# Substitutions in a minibinder against NusB

The starting design is a 69-residue minibinder that rests two helices against the transcription antitermination protein NusB from *Rickettsia massiliae*.

Target sequence: MSSNKINKKSIARIAAVQAIYQNILQNNDDMDDIMQNVLSFYQNNNSITDLPENLKISLSISHFKMLVKSVFENINKLDEIIDNHLTNDKDPAHMPILLRALLRVSICELLFCPTTPAKVVINEYTDIANDMLNEHEIGFVNSVLDKIAKEHTRLI

Starting binder sequence: MSPKAKEILKQIYETKAKILSLIAQLEVEHAKDPDSEKVDQLVVDLIEAYFKLQVLEADFAMQLAIDAQ

The predicted pose of the binder on its target:
């Protein structure tokens, strides 16, 4: 049996993006309800029914909860950062929900979770973006995260 | 059905097909070596595909509501 710590945190990051996606989609600001609904998807045997019987999804619950809580605590600052990267002719209200959710979580981990190296954070969320978003959205994510990482590195 | 709704529906079916393919690959690779990096990556890919399906289904429902106006 292999415990893959990268895999547990990678799944936690995807789950955090799911939670923030649901927060926006449903206009549901009850953080505890959102986290419980997402965790039940990963931890209840009836949520992903097509997996091989001996395979369990291993999720870092502590990393998931930390990410979601940090996003909720910093949501206005995160949105300010996101919106400031838009060109003047773009309406922030028209940003696709999944793109905003991914940016909130990824920027939050870059800025407020210093125990994870910035390169690891960028690679993890770039992988999610490549799988979930279109080319223009991927480019925007890469541009935003690269700029924040360069600014964060210069300040340290 | 509008062209935009038809395109989302196509992506839903494509994503469902990808999920079935990932499950088949996962069964083969898990039987070979349940602790391999390939198994770990297939699990991540499968989780992302289910999440993508959730997003596409929400997009489809919204597009049908728009089309009904």
């Amino acid at each position: 049996m292999s415990s893959n710590k990268i895999n547990k945190k990678s799944i936690a990051r995807i789950a955090a993006v799911q939670a923030i996606y649901q927060n926006i989609l449903q206009n549901n600001d009850d953080m505890d309800d959102i986290m419980q609904n997402v965790l039940s998807f990963y931890q209840n045997n009836n949520s992903i029914t097509d997996l091989p019987e001996n395979l369990k999804i291993s999720l870092s619950i502590s990393h998931f909860k930390m990410l979601v809580k940090s996003v909720f605590e910093n949501i206005n600052k995160l949105d300010e950062i996101i919106d400031n990267h838009l060109t003047n002719d773009k309406d922030p209200a028209h940003m696709p929900i999944l793109l905003r959710a991914l940016l909130r979580v990824s920027i939050c981990e870059l800025l407020f979770c210093p125990t994870t190296p910035a390169k690891v954070v960028i690679n993890e969320y770039t992988d999610i973006a490549n799988d979930m978003l279109n080319e223009h959205e991927i480019g925007f994510v890469n541009s935003v995260l690269d700029k924040i990482a360069k600014e964060h590195t210069r300040l340290i | 059905m509008s062209p935009k709704a038809k395109e989302i529906l196509k992506q839903i079916y494509e994503t469902k097909a990808k999920i079935l393919s990932l499950i088949a690959q996962l069964e083969v690779e898990h039987a070979k070596d349940p602790d391999s990096e390939k198994v770990d990556q297939l699990v991540v890919d499968l989780i992302e595909a289910y999440f993508k399906l959730q997003v596409l289904e929400a997009d489809f429902a919204m597009q049908l509501a728009i089309d009904a106006q």

The binder's second helix supplies most of the interface, running from target N7 past I11 and I14 to Y21 and L25. Its first helix meets the target stretch from D50 to L55. All structures and binding outcomes here are predictions from modeled complexes, not measurements.

Each round is compared with the parent sequence, the best design up to that point.

## Round 1: Q54E

What is your call on Q54E: keep, cut, or indifferent? Keep; predicted binding improves.

On the binder's second helix, Q54 only grazes target Q18, Y21 and Q22. E54 hydrogen-bonds to both glutamines and leans against the tyrosine. A carboxylate is a good acceptor for amide hydrogens, which probably explains the gain. Q54E enters the parent sequence.

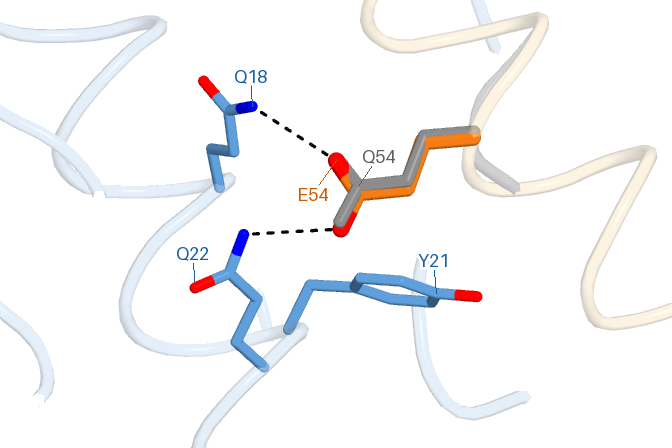
Q54E beside target Q18, Y21 and Q22, with the old side chain gray, the new one orange and target residues blue. Here and below, any dashes link polar atoms that lie close in one sampled model; some don't hold up in repeat predictions, and the text doesn't count them.

## Round 2: E54T

Does E54T disrupt the binder's association with the target? Yes, modeled association weakens.

T54 makes no lasting contact, giving up target Q18, Y21 and Q22, and binder Y50 and A58 lose target I48 and L25, respectively. Threonine is probably too short to reach the glutamines. E54 stays.

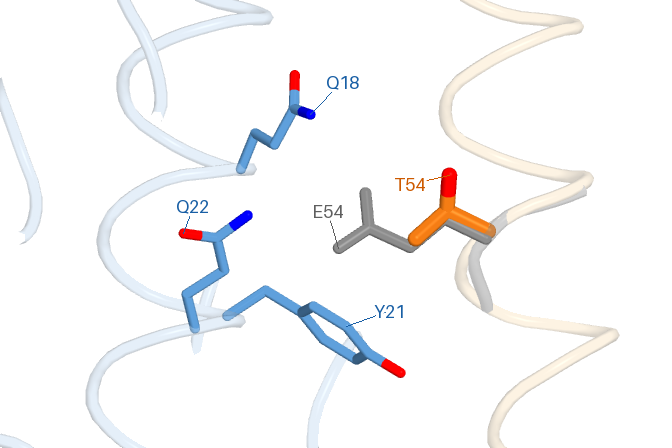
E54T with target Q18, Y21 and Q22.

## Round 3: I23H

How does I23H affect affinity for the target? It has no discernible effect on predicted affinity.

I23, on the binder's first helix, lies against target loop residue D50. Histidine preserves that contact and hydrogen-bonds to the backbone of target T49, but binder E54 loses its bond to target Q18. Gain and loss may cancel, and I23 is retained.

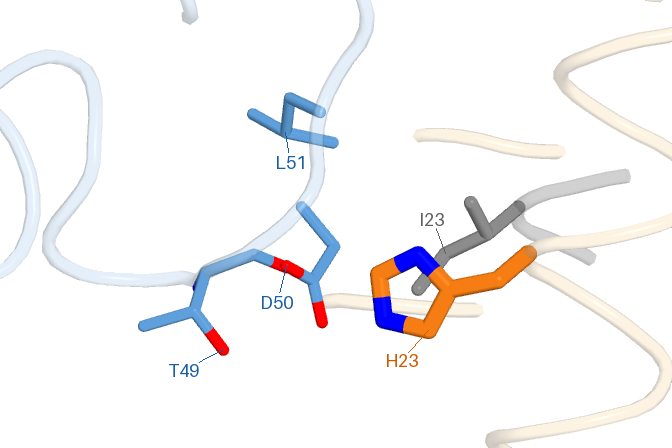
I23H with target T49, D50 and L51.

## Round 4: D40S

Would D40S make the binder bind any differently from the parent sequence? No, essentially no differently in the model.

D40, early in the binder's second helix, touches target N7. Serine, with its small hydroxyl side chain, hydrogen-bonds to target S3 and N7. Such bonds may earn little because water competes for the same groups. The substitution is not adopted.

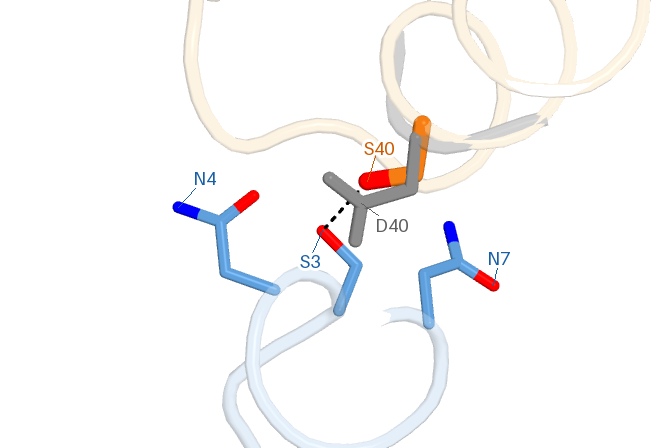
D40S with target S3, N4 and N7.

## Round 5: I47Y

Keep, cut, or indifferent: where does I47Y fall? Indifferent; computed binding is flat.

Midway along the second helix, binder I47 meets target I11, Y42 and I57. The larger tyrosine trades I11 for target F41 and I48 and hydrogen-bonds to the backbone of Y42. The broader contact brings no evident benefit, so the parent sequence stands.

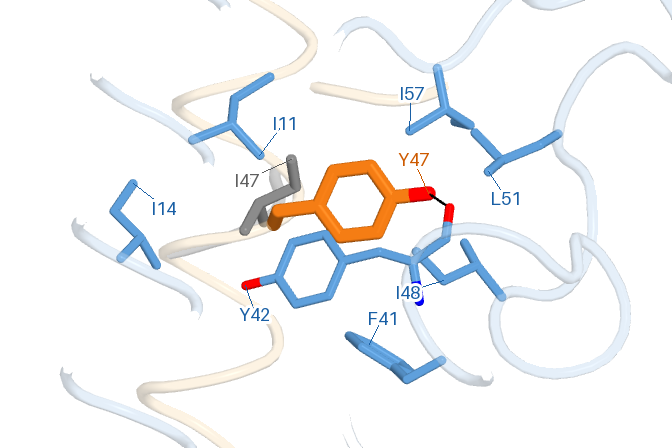
I47Y with target I11, I14, F41, Y42, I48, L51 and I57.

## Round 6: F51Y

Does F51Y disrupt association with the target? Yes, predicted association is severely disrupted.

F51, on the binder's second helix, nestles among target V17, Q18, Y21, L98 and M132. With tyrosine, the binder cannot be placed reliably, so its contacts are unknown. This largely hydrophobic pocket plausibly lacks the room or the bonding partner for an added hydroxyl. F51 stays.

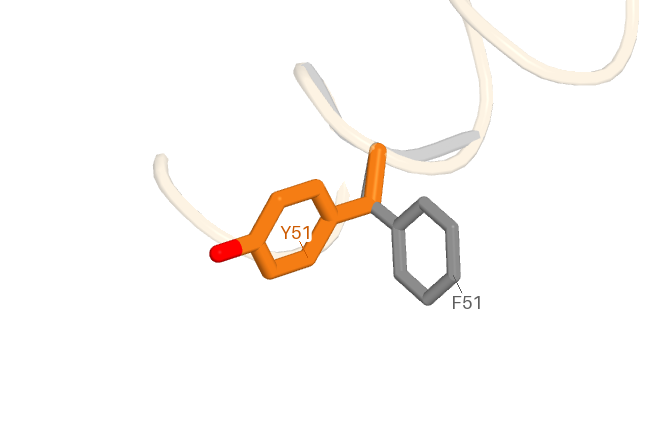
F51Y with the old binder laid onto the new pose, where no target residue is near enough to draw.

## Round 7: D40T and F51Y

What do D40T and F51Y together do to affinity? Predicted affinity falls sharply.

In the parent sequence, D40 touches target N7 and F51 occupies its pocket; the variant has no trustworthy bound arrangement. Since F51Y alone behaves similarly, it is the likely cause, and D40T offers no rescue. Both are discarded.

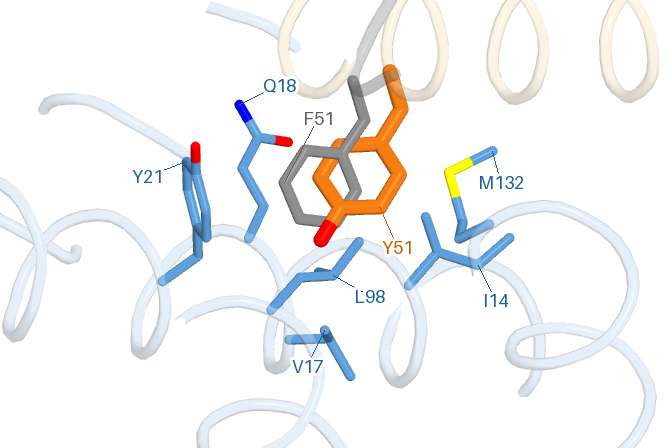
F51Y with target I14, V17, Q18, Y21, L98 and M132.

## Round 8: E48N

Would E48N change how strongly the binder holds the target? No, expected binding is about the same.

On the second helix, binder E48 touches target I14 and sits close to the like charge of target D131. Neutral asparagine hydrogen-bonds to D131 but leaves I14, while binder E54 loses its bond to target Q18. These losses may offset any relief from repulsion. E48N is not carried forward.

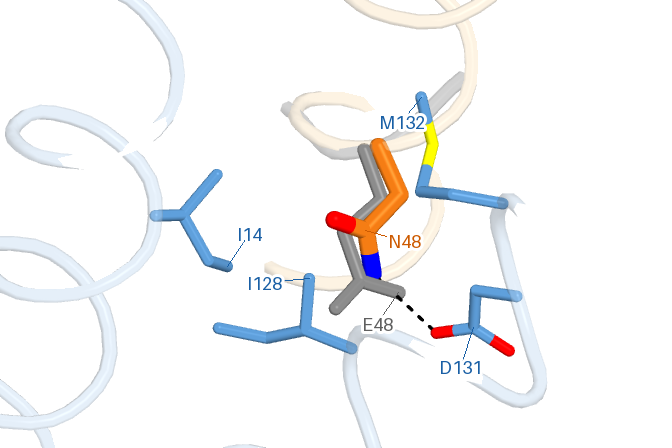
E48N with target I14, I128, D131 and M132.

## Round 9: D40A and E48K

What is your call on D40A with E48K: keep, cut, or indifferent? Keep; predicted binding improves slightly.

Binder K48 maintains the contact with target I14 and replaces the repulsion at target D131 with a salt bridge. Binder A40 merely brushes target N7, which D40 rests against. The charge pairing is a plausible source of the gain, but neither substitution is tested alone. Both join the parent sequence.

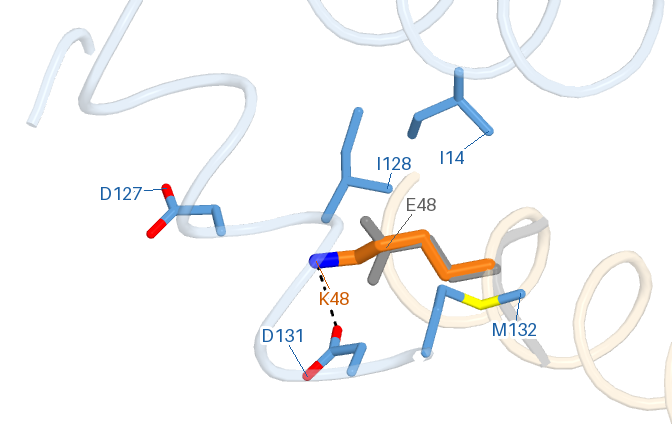
E48K with target I14, D127, I128, D131 and M132.

## Round 10: E37L

Does E37L disrupt the binder's association with NusB? No, modeled association is essentially unaffected.

Near the start of the second helix, binder E37 touches target S3 and N4, whereas leucine reaches only S3. These polar neighbors probably offer a hydrophobic side chain little to bury against. E37 remains.

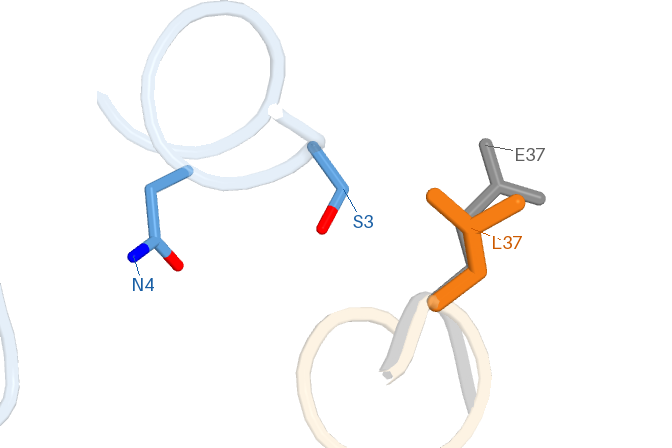
E37L with target S3 and N4.

## Round 11: I47A

What effect does I47A have on affinity? Computed affinity increases slightly.

Binder I47 now contacts target I11, I14, Y42 and I57, and alanine retains only I11. Elsewhere the fit shifts, with binder L46 reaching target I57 and binder I23 moving from target D50 to L51. A small side chain may let the helices settle differently, though tyrosine's neutral result argues against simple crowding. I47A is carried forward.

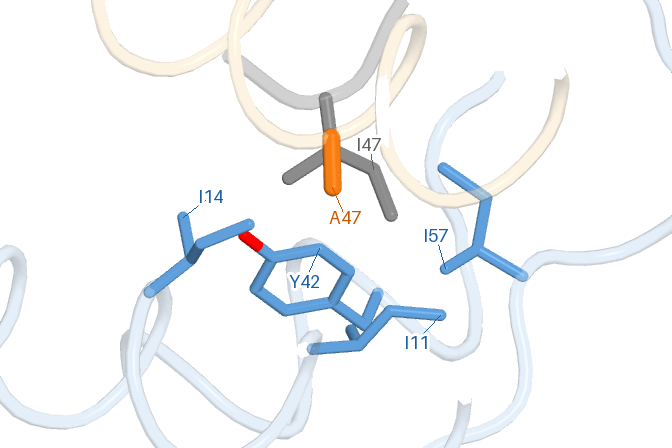
I47A with target I11, I14, Y42 and I57.

## Round 12: L26V and Y50N

Would a binder with L26V and Y50N bind any differently from the parent sequence? No, it is predicted to bind about equally well.

On the first helix, binder L26 skims target L55, while valine meets target L51. On the second, binder Y50 lies against target F41, T49 and I57; asparagine touches target F41 and I48 and hydrogen-bonds to N45 and S47. Polar bonds may stand in for aromatic packing, but the substitutions' effects cannot be separated. Neither is adopted.

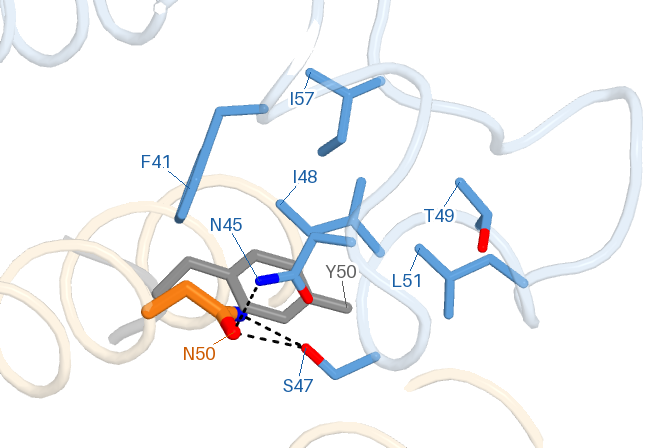
Y50N with target F41, N45, S47, I48, T49, L51 and I57.

## Round 13: L20R

Keep, cut, or indifferent: how do you rate L20R? Indifferent; expected binding is flat.

L20, on the binder's first helix, scarcely reaches target I48, and arginine finds no steady partner. The position seems too peripheral for the new charge to matter. L20 stays.

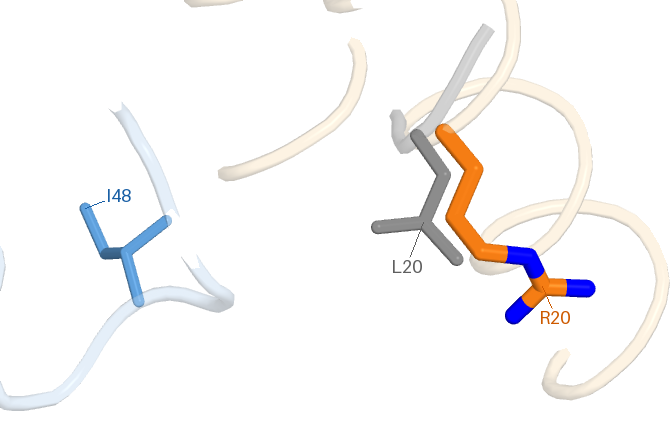
L20R with target I48.

## Round 14: E27M and D35Y

Do E27M and D35Y disrupt association with the target? No, predicted association is about unchanged.

On the first helix, binder E27 touches target L55, whereas methionine lies against the nonpolar target residues L51 and P52. In the binder's loop, D35 hydrogen-bonds to target N4, but tyrosine holds no contact. New packing may balance the lost bond. Neither substitution is retained.

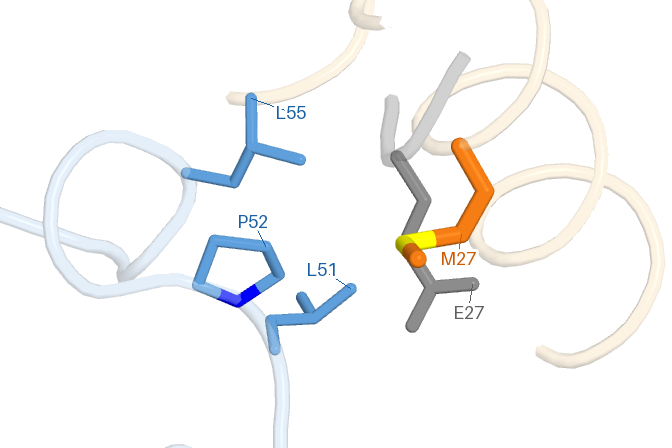
E27M with target L51, P52 and L55.

## The design with D40A, I47A, E48K and Q54E

The best design in the series carries these four substitutions and is predicted to bind far better than the start, with a confidently modeled interface.

Final binder sequence: MSPKAKEILKQIYETKAKILSLIAQLEVEHAKDPDSEKVAQLVVDLAKAYFKLEVLEADFAMQLAIDAQ

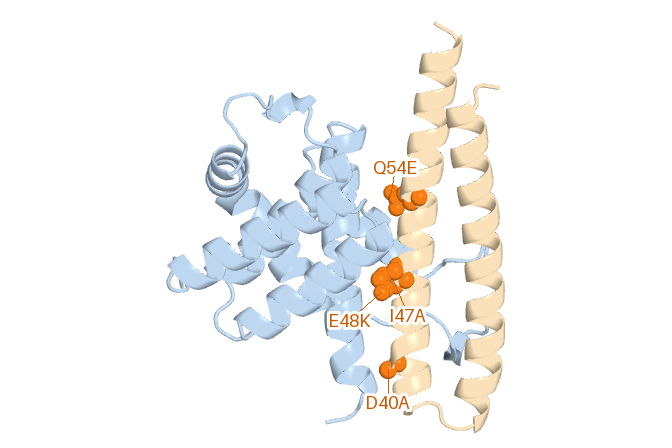
The whole final complex, with the target pale blue, the binder pale orange and side chains that differ from the start as orange spheres.

## What NusB wants from a binder

The predictions favor an interface carried by the binder's second helix. Position 51 is best served by phenylalanine, set in the pocket lined by target V17, Y21, L98 and M132. Position 54 favors glutamate, which reaches target Q18 and Q22 and accepts their hydrogen bonds.

Smaller predicted gains come from alanine at binder position 47, beside target I11, and from alanine at 40 combined with lysine at 48. In the final model, that lysine forms salt bridges with target D127 and D131.

The models argue most strongly against tyrosine at binder position 51, and also against shortening position 54 to threonine. The substitutions tried in the first helix and connecting loop make little difference, and a new contact or hydrogen bond does not by itself ensure better predicted binding.